Mutating a minibinder against a Myroides HMA domain-containing protein

The target is an HMA domain-containing protein from Myroides.

Target sequence, possibly one domain of the full protein: MATVYQIKGMGCSGCVDSIQGELNKHPHIEATVSLDTRTLEVKTPNVPKEELQQILAKAGKYELL

Starting minibinder sequence: SNVVLLVARRMIERLGITDPYVIEELETAGEHANAFLHRGKLSPEQIAKDFAIMLRHFRIPISDADAKRLFLRLFREARRELN

Modelled complex:
Amino acid sequence: MATVYQIKGMGCSGCVDSIQGELNKHPHIEATVSLDTRTLEVKTPNVPKEELQQILAKAGKYELL
Amino acid sequence: SNVVLLVARRMIERLGITDPYVIEELETAGEHANAFLHRGKLSPEQIAKDFAIMLRHFRIPISDADAKRLFLRLFREARRELN
């Protein structure tokens, strides 16, 4: 079962590339970013939201809701 | 001089968007896209496409083609004004 977060602040293809690039530095986390739905889908169980938020913050001004 | 943010604000006004959440999302997208534009990572045409996708996501009643056309017209106008 995957956890899906809405991403505030993601509205361009460059944003998607930046977020995915930061996520790729954490291979223990399987997650997918979607521009169309404005979501981060995390397939890896029990990843703390705060850890995900810290990863996204390195890519830009993004907030998991 | 954030040309893309100015364009985003003008699209918001032109399209009659009043939902504060949608407004904030469009403005934040404009700020991010402007940074990528200045770094040569995105073209104005790609940004126009990205905005059309956002407007469709938020159910704004404008076609993708019309949204892209409006963005690019406003971008050209804003660039001249900010020179």
């Amino acid at each position: 079962m995957a956890t899906v977060y809405q991403i505030k602040g993601m509205g361009c293809s460059g944003c998607v590339d930046s977020i995915q690039g930061e996520l790729n530095k954490h291979p223990h986390i399987e997650a997918t970013v979607s521009l169309d739905t404005r979501t981060l889908e995390v397939k890896t169980p029990n990843v703390p939201k705060e850890e995900l938020q810290q990863i996204l913050a390195k890519a830009g001004k993004y907030e998991l809701l | 001089s954030n040309v893309v943010l100015l364009v985003a604000r003008r699209m918001i006004e032109r399209l009659g968007i009043t939902d504060p959440y949608v407004i904030e999302e469009l403005e934040t997208a404009g700020e991010h896209a402007n940074a990528f534009l200045h770094r040569g990572k995105l073209s104005p045409e790609q940004i126009a496409k990205d905005f059309a996708i956002m407007l469709r996501h938020f159910r704004i009643p404008i076609s993708d083609a019309d949204a892209k056309r409006l963005f690019l017209r406003l971008f050209r106008e804003a660039r001249r004004e900010l020179n």

All structures and effects on binding described here come from computation, and none has been measured.

The first mutant of the binder is Tyr21→Val + Ala29→Met, and predicted binding is essentially unchanged. Both positions are in helix 2. Valine gives up the tyrosine's contact with target Leu65, while methionine keeps the alanine's contact with target Gly11 and reaches on to Cys12. Binder His32, Leu42 and His57 also lose some packing. The gains and losses may simply cancel, and the starting sequence remains the working design.

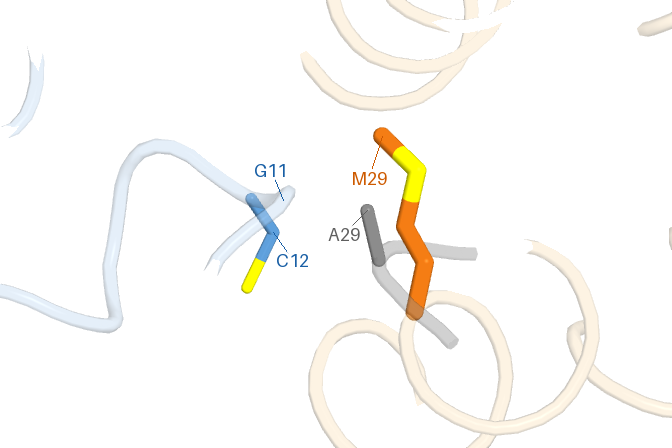
Ala29→Met beside target Gly11 and Cys12, with the old side chain in gray, the new one in orange and target residues in blue. The close-ups each come from a single predicted structure, whose polar contacts are dashed; some don't hold up in repeat predictions, and the text doesn't count them.

Glu25→Gln + Ile53→Leu ranks lower and is dropped. Binder Glu25, in helix 2, lies against target Lys8 and hydrogen bonds to the Gly9 backbone, whereas Ile53 in helix 3 only grazes target Leu35 and Asp36. The mutant cannot be placed reliably on the target, so there are no new contacts to compare. Removing a negative charge beside a lysine is a plausible cause.

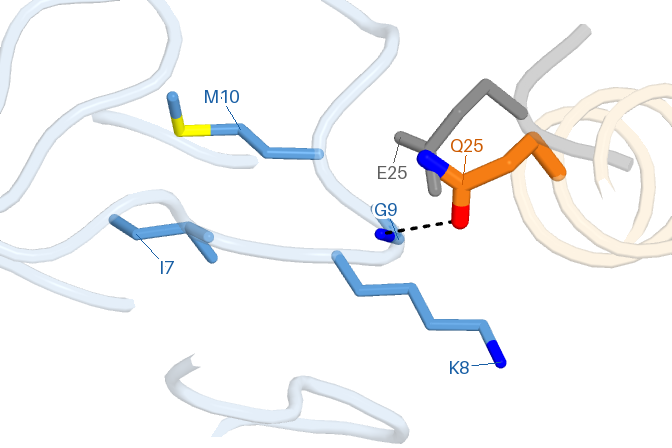
Glu25→Gln with target Ile7, Lys8, Gly9 and Met10.

Asp50→Val + His57→Tyr is expected to reduce affinity sharply. In helix 3 of the working design, Asp50 sits against target Cys12 and Ser13 and hydrogen bonds to both the backbone and side chain of that serine, while binder His57 rests on target Arg38. A valine side chain cannot make those hydrogen bonds, which may be why no dependable complex emerges, though the tyrosine could contribute.

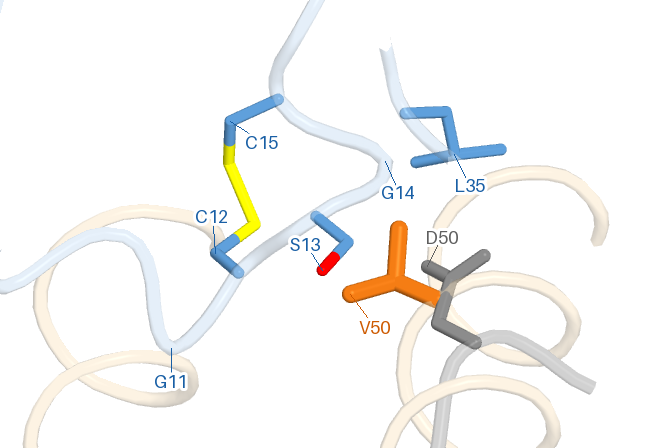
Asp50→Val with target Gly11 through Cys15 and Leu35.

For Glu25→Tyr + Gln46→Tyr, the predicted effect is strongly negative. A bulky neutral ring replaces the acid next to target Lys8, and another replaces a helix 3 glutamine that just brushes target Ser13. The binding geometry becomes uncertain, so lost charge and crowding are only possible explanations.

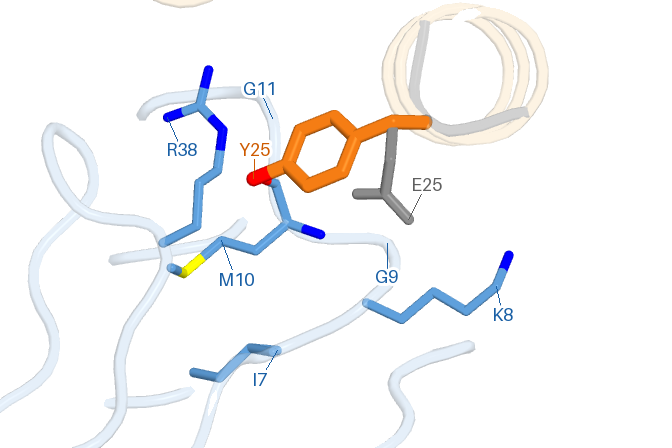
Glu25→Tyr overlaid on the working design's pose, near target Lys8, Gly9 and Arg38.

Phe36→Arg + Asp50→Glu is predicted to destabilize the complex severely. Phe36 in binder helix 2 covers target Cys12, Gly14 and Cys15, a patch of small residues that should suit a flat nonpolar ring better than a charged arginine. Glutamate preserves the charge at binder position 50, but its extra methylene may overshoot target Ser13. Neither idea can be checked, since the mutant has no trustworthy bound structure.

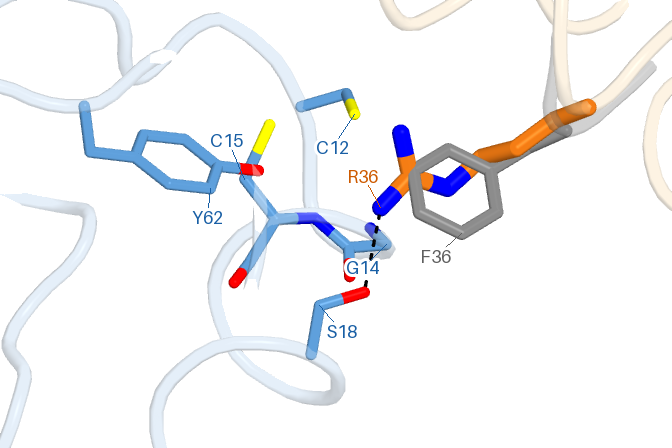
Phe36→Arg with target Cys12, Gly14, Cys15, Ser18 and Tyr62.

With Ala33→Ser + His57→Phe, predicted binding is improved. Position 33 in helix 2 makes only glancing contact with target Cys12 as either residue. Phe57 retains the histidine's contact with target Arg38 and adds Thr37, and neighboring binder Phe58 now settles against that arginine too. Aromatic rings pack well along arginine side chains, so this seems the likelier source of the gain, although the mutations were not tested separately. Both enter the working design.

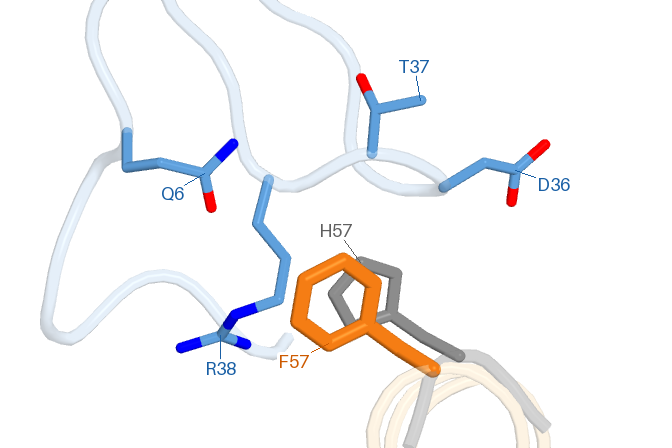
His57→Phe with target Gln6, Asp36, Thr37 and Arg38.

Phe36→His + Leu42→Ile ranks lower than this new working design. Histidine hydrogen bonds to the backbone of target Gly14 and stays against it, but no longer covers Cys12 or Cys15. In the binder's loop, isoleucine loses the leucine's contact with target Cys12 and merely skims Ser13 and Gly14. The new hydrogen bond apparently does not repay the nonpolar packing lost around the cysteines.

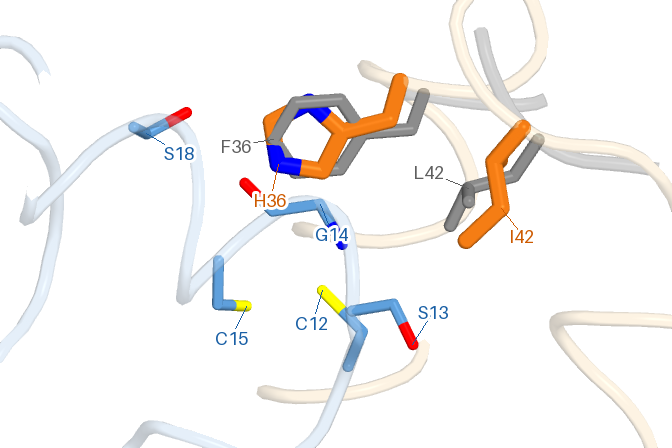
Phe36→His + Leu42→Ile with target Cys12 through Cys15 and Ser18.

Glu25→Ile + Asp50→Thr greatly reduces predicted binding. By now binder Glu25 forms salt bridges with target Lys8 and Arg38 as well as its hydrogen bond to Gly9, and an isoleucine side chain can supply none of these. Threonine has a hydroxyl but may be a poor substitute for the carboxylate at target Ser13. No convincing bound arrangement is found.

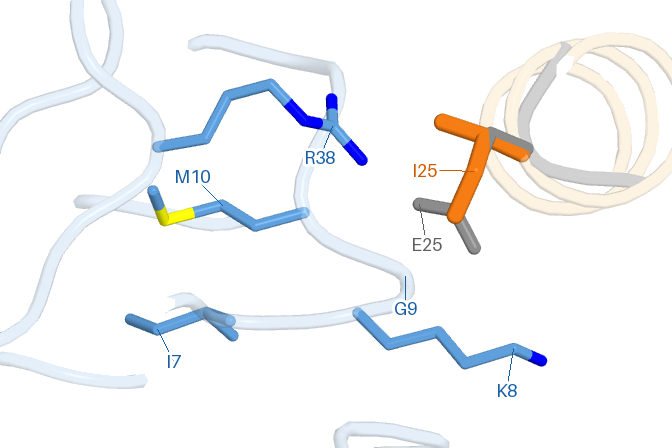
Glu25→Ile overlaid on the working design's pose, near target Lys8, Gly9 and Arg38.

Glu25→Tyr + Phe36→Leu ranks far lower. Tyrosine removes the charge that pairs with target Lys8 and Arg38, and leucine, though nonpolar, lacks the flat face that covered target Cys12, Gly14 and Cys15. The mutant's placement is too uncertain to show which matters more.

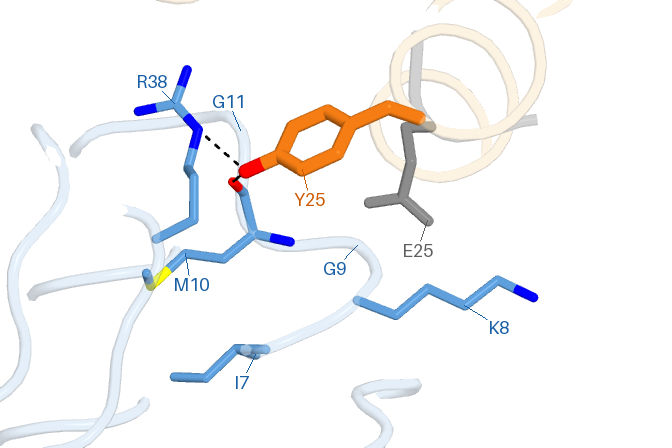
Glu25→Tyr with target Ile7 through Gly11 and Arg38.

His32→Asp + His38→Asn, both in helix 2, is expected to enhance affinity. Binder His32 hydrogen bonds to the target Gly9 backbone and touches Cys15, Lys61 and Tyr62, and aspartate keeps only the Cys15 contact. Binder position 38 has no consistent target contact before or after. Elsewhere, binder Gln46 gains packing against target Ser13 and binder Ile53 against target Leu35, while the binder's Glu25, Thr28 and Leu42 lose some. Contact seems to shift toward helix 3, but that does not clearly explain the gain. Both mutations are carried forward.

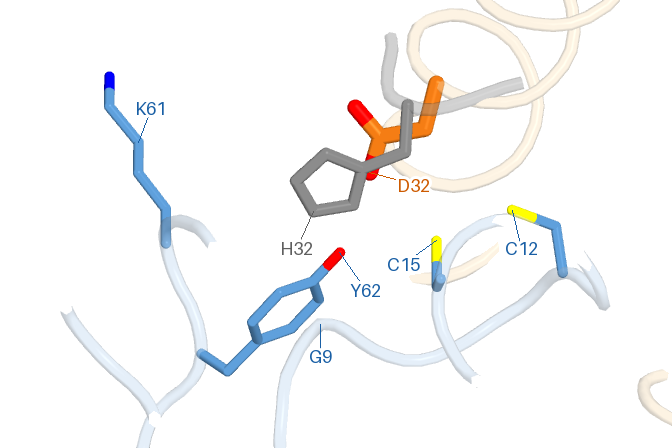
His32→Asp with target Gly9, Cys12, Cys15, Lys61 and Tyr62.

The predicted effect of Leu37→Phe + Ile60→Val is positive, and the pair joins the working design. Neither position 37 in helix 2 nor position 60 in a loop holds a lasting contact with the target, with the old residue or the new. Binder Leu42 does return to target Cys12, and binder Met54 gains packing against target Arg38. The benefit is presumably indirect, perhaps through how the binder's helices sit together.

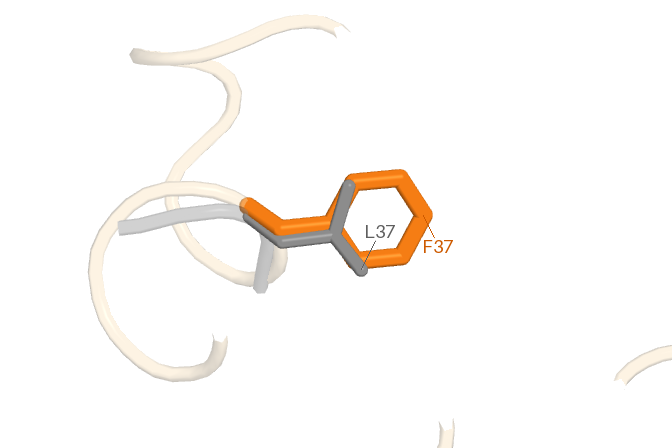
Leu37→Phe, with no target residue near enough to be drawn.

Glu24→Asp + Met54→Gly is predicted to stabilize the complex. Glu24 in helix 2 began with a salt bridge to target Lys8 but by this stage hardly reaches it, and the shorter aspartate restores the pairing. In helix 3, glycine gives up nearly all of the methionine's packing against target Gly11 and Arg38, and binder Glu25 loses its salt bridge to that arginine. Both binder acids now pair with target Lys8, which may outweigh the lost packing and glycine's usual cost in a helix. The working design takes both mutations.

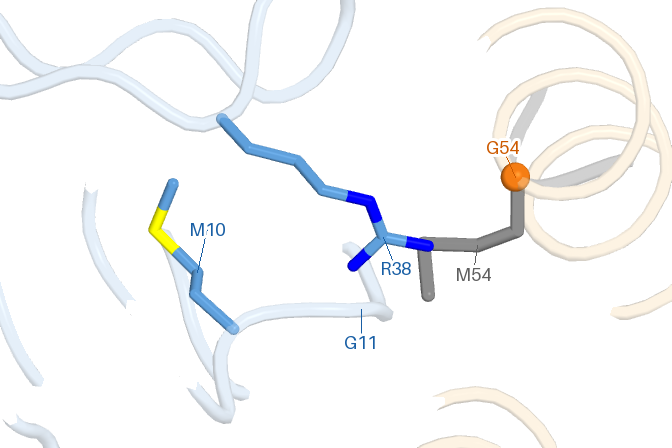
Met54→Gly with target Met10, Gly11 and Arg38.

Glu25→Trp + Gln46→Asn is expected to reduce affinity by a wide margin. Tryptophan cannot reproduce the salt bridge to target Lys8 and is unlikely to keep the bond to Gly9. Binder Gln46 now hydrogen bonds to target Ser13, and asparagine may be too short to do so. This reasoning rests on the old contacts, because the mutant finds no well-defined position on the target.

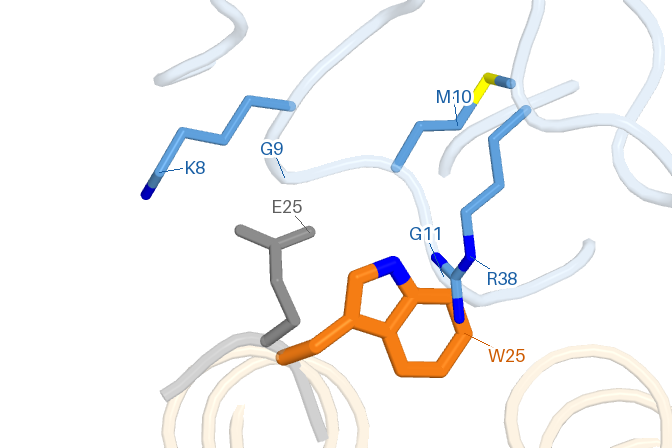
Glu25→Trp overlaid on the working design's pose, near target Lys8, Gly9 and Arg38.

Tyr21→Glu + Gly54→Phe ranks much lower. Binder Tyr21 has come to lie along target Lys8, and glutamate makes no stable contact in its place despite the complementary charge. Phe54 does pack against target Arg38, but binder Asp24 and Glu25 both release target Lys8. Glu25 also leaves the target Gly9 backbone and pairs with Arg38, while binder Asp32 pairs with target Lys61. These new salt bridges appear to be a poor exchange.

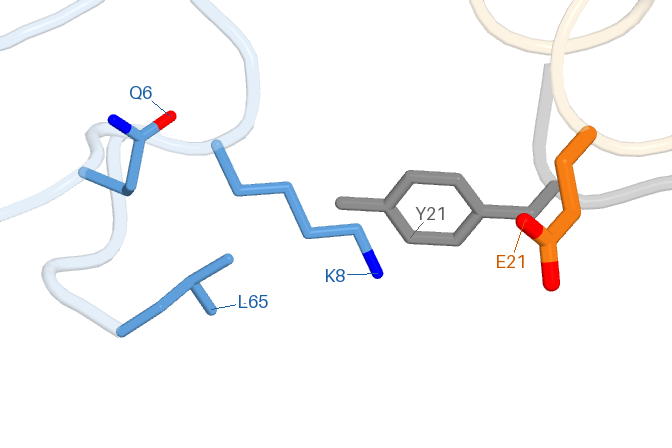
Tyr21→Glu with target Gln6, Lys8 and Leu65.

With Glu25→Asp + Ile53→Ala, predicted binding is heavily reduced. The shorter acid pairs with target Arg38 instead of Lys8 and Gly9, and binder Tyr21 and Asp24 lose that lysine as well. Alanine surrenders most of the isoleucine's contact with target Leu35 and Asp36, and binder Leu42 leaves target Cys12. New salt bridges from binder Asp32 and Arg56 to target Lys61 and Asp36, respectively, do not compensate. Length as well as charge probably matters at position 25, though the alanine may share the blame.

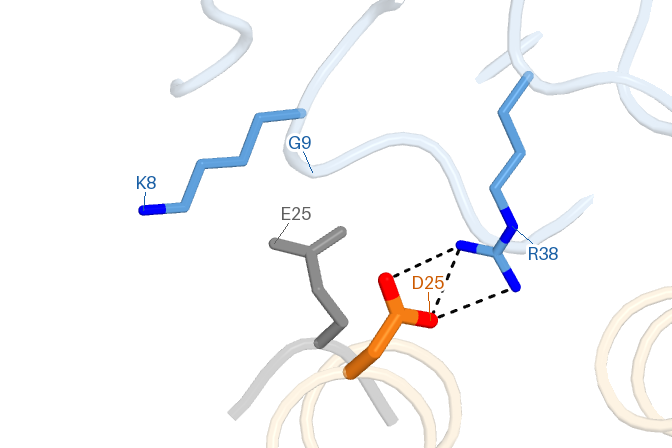
Glu25→Asp with target Lys8, Gly9 and Arg38.

Tyr21→Trp + Asp50→Gln has a large negative predicted effect. Tryptophan only brushes target Lys8 and Leu65. Glutamine keeps the hydrogen bonds to target Ser13 but loses the aspartate's contact with Leu35. Around it, binder Leu42 and Ile53 lose their packing against target Cys12 and Leu35, and binder Gln46 loses its hydrogen bond to target Ser13, while binder Thr28 and Asp32 pick up target Lys61. The larger side chains may disturb the surrounding fit even with the bonds from position 50 intact.

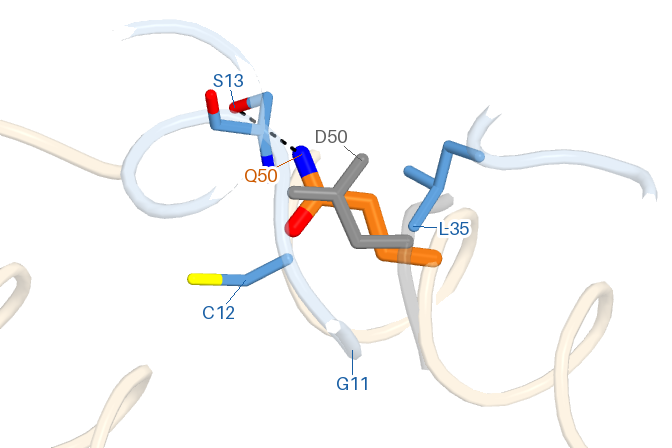
Asp50→Gln with target Gly11, Cys12, Ser13 and Leu35.

Phe57→Tyr + Phe58→Met is predicted to destabilize the complex greatly. Tyrosine stays on target Thr37 and Arg38 and adds a hydrogen bond to Gln6, but methionine loses the ring's contact with that arginine. Binder Glu25 turns to target Arg38, and the binder's Tyr21, Asp24 and Glu25 all lose their hold on target Lys8. A change in helix 3 thus seems able to undo contacts made by helix 2.

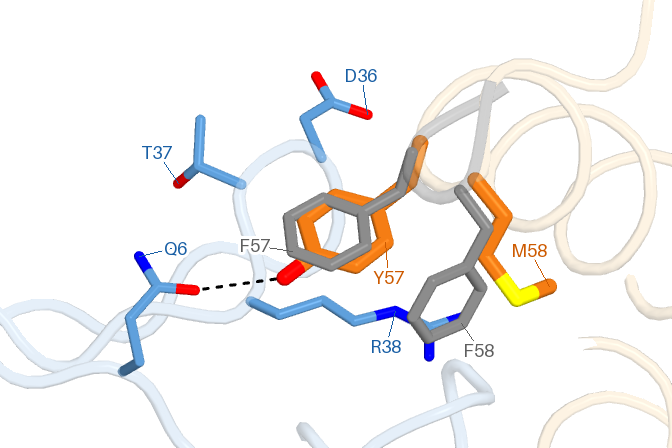
Phe57→Tyr + Phe58→Met with target Gln6, Asp36, Thr37 and Arg38.

The best design overall is the working design carrying Glu24→Asp + His32→Asp + Ala33→Ser + Leu37→Phe + His38→Asn + Met54→Gly + His57→Phe + Ile60→Val. It ranks far higher than the start, and its interface is predicted with confidence.

Its sequence is: SNVVLLVARRMIERLGITDPYVIDELETAGEDSNAFFNRGKLSPEQIAKDFAIGLRFFRVPISDADAKRLFLRLFREARRELN

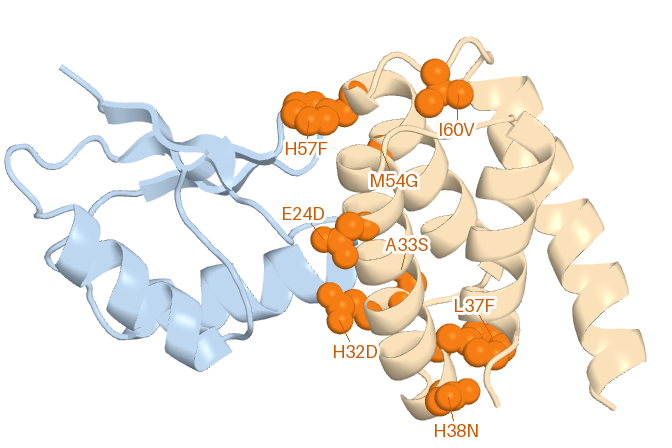
The whole final complex, with the target in pale blue, the binder in pale orange and side chains that differ from the start as orange spheres.

Against this target, the predictions favor a binder anchored by acids of a particular length: glutamate at position 25, for target Lys8 and the Gly9 backbone, and aspartate at position 50, for target Ser13. Every mutant that alters either ranks lower, even when the charge is kept. Binder Tyr21 and Asp24 support the first anchor at the lysine, and binder Gln46 supports the second at the serine. Nonpolar side chains supply much of the rest, with binder Phe36 over target Cys12, Gly14 and Cys15, binder Leu42 at target Cys12, binder Ile53 at target Leu35 and Asp36, and binder Phe57 and Phe58 against target Arg38.

The predictions disfavor polar replacements for the ring at binder position 36, and changes that trade the contacts at target Lys8 for salt bridges to Arg38 or Lys61. An added hydrogen bond does not appear to make up for disturbed packing. Because the mutations all came in pairs, these preferences are inferred from patterns, and they are best supported at binder positions 25, 36 and 50.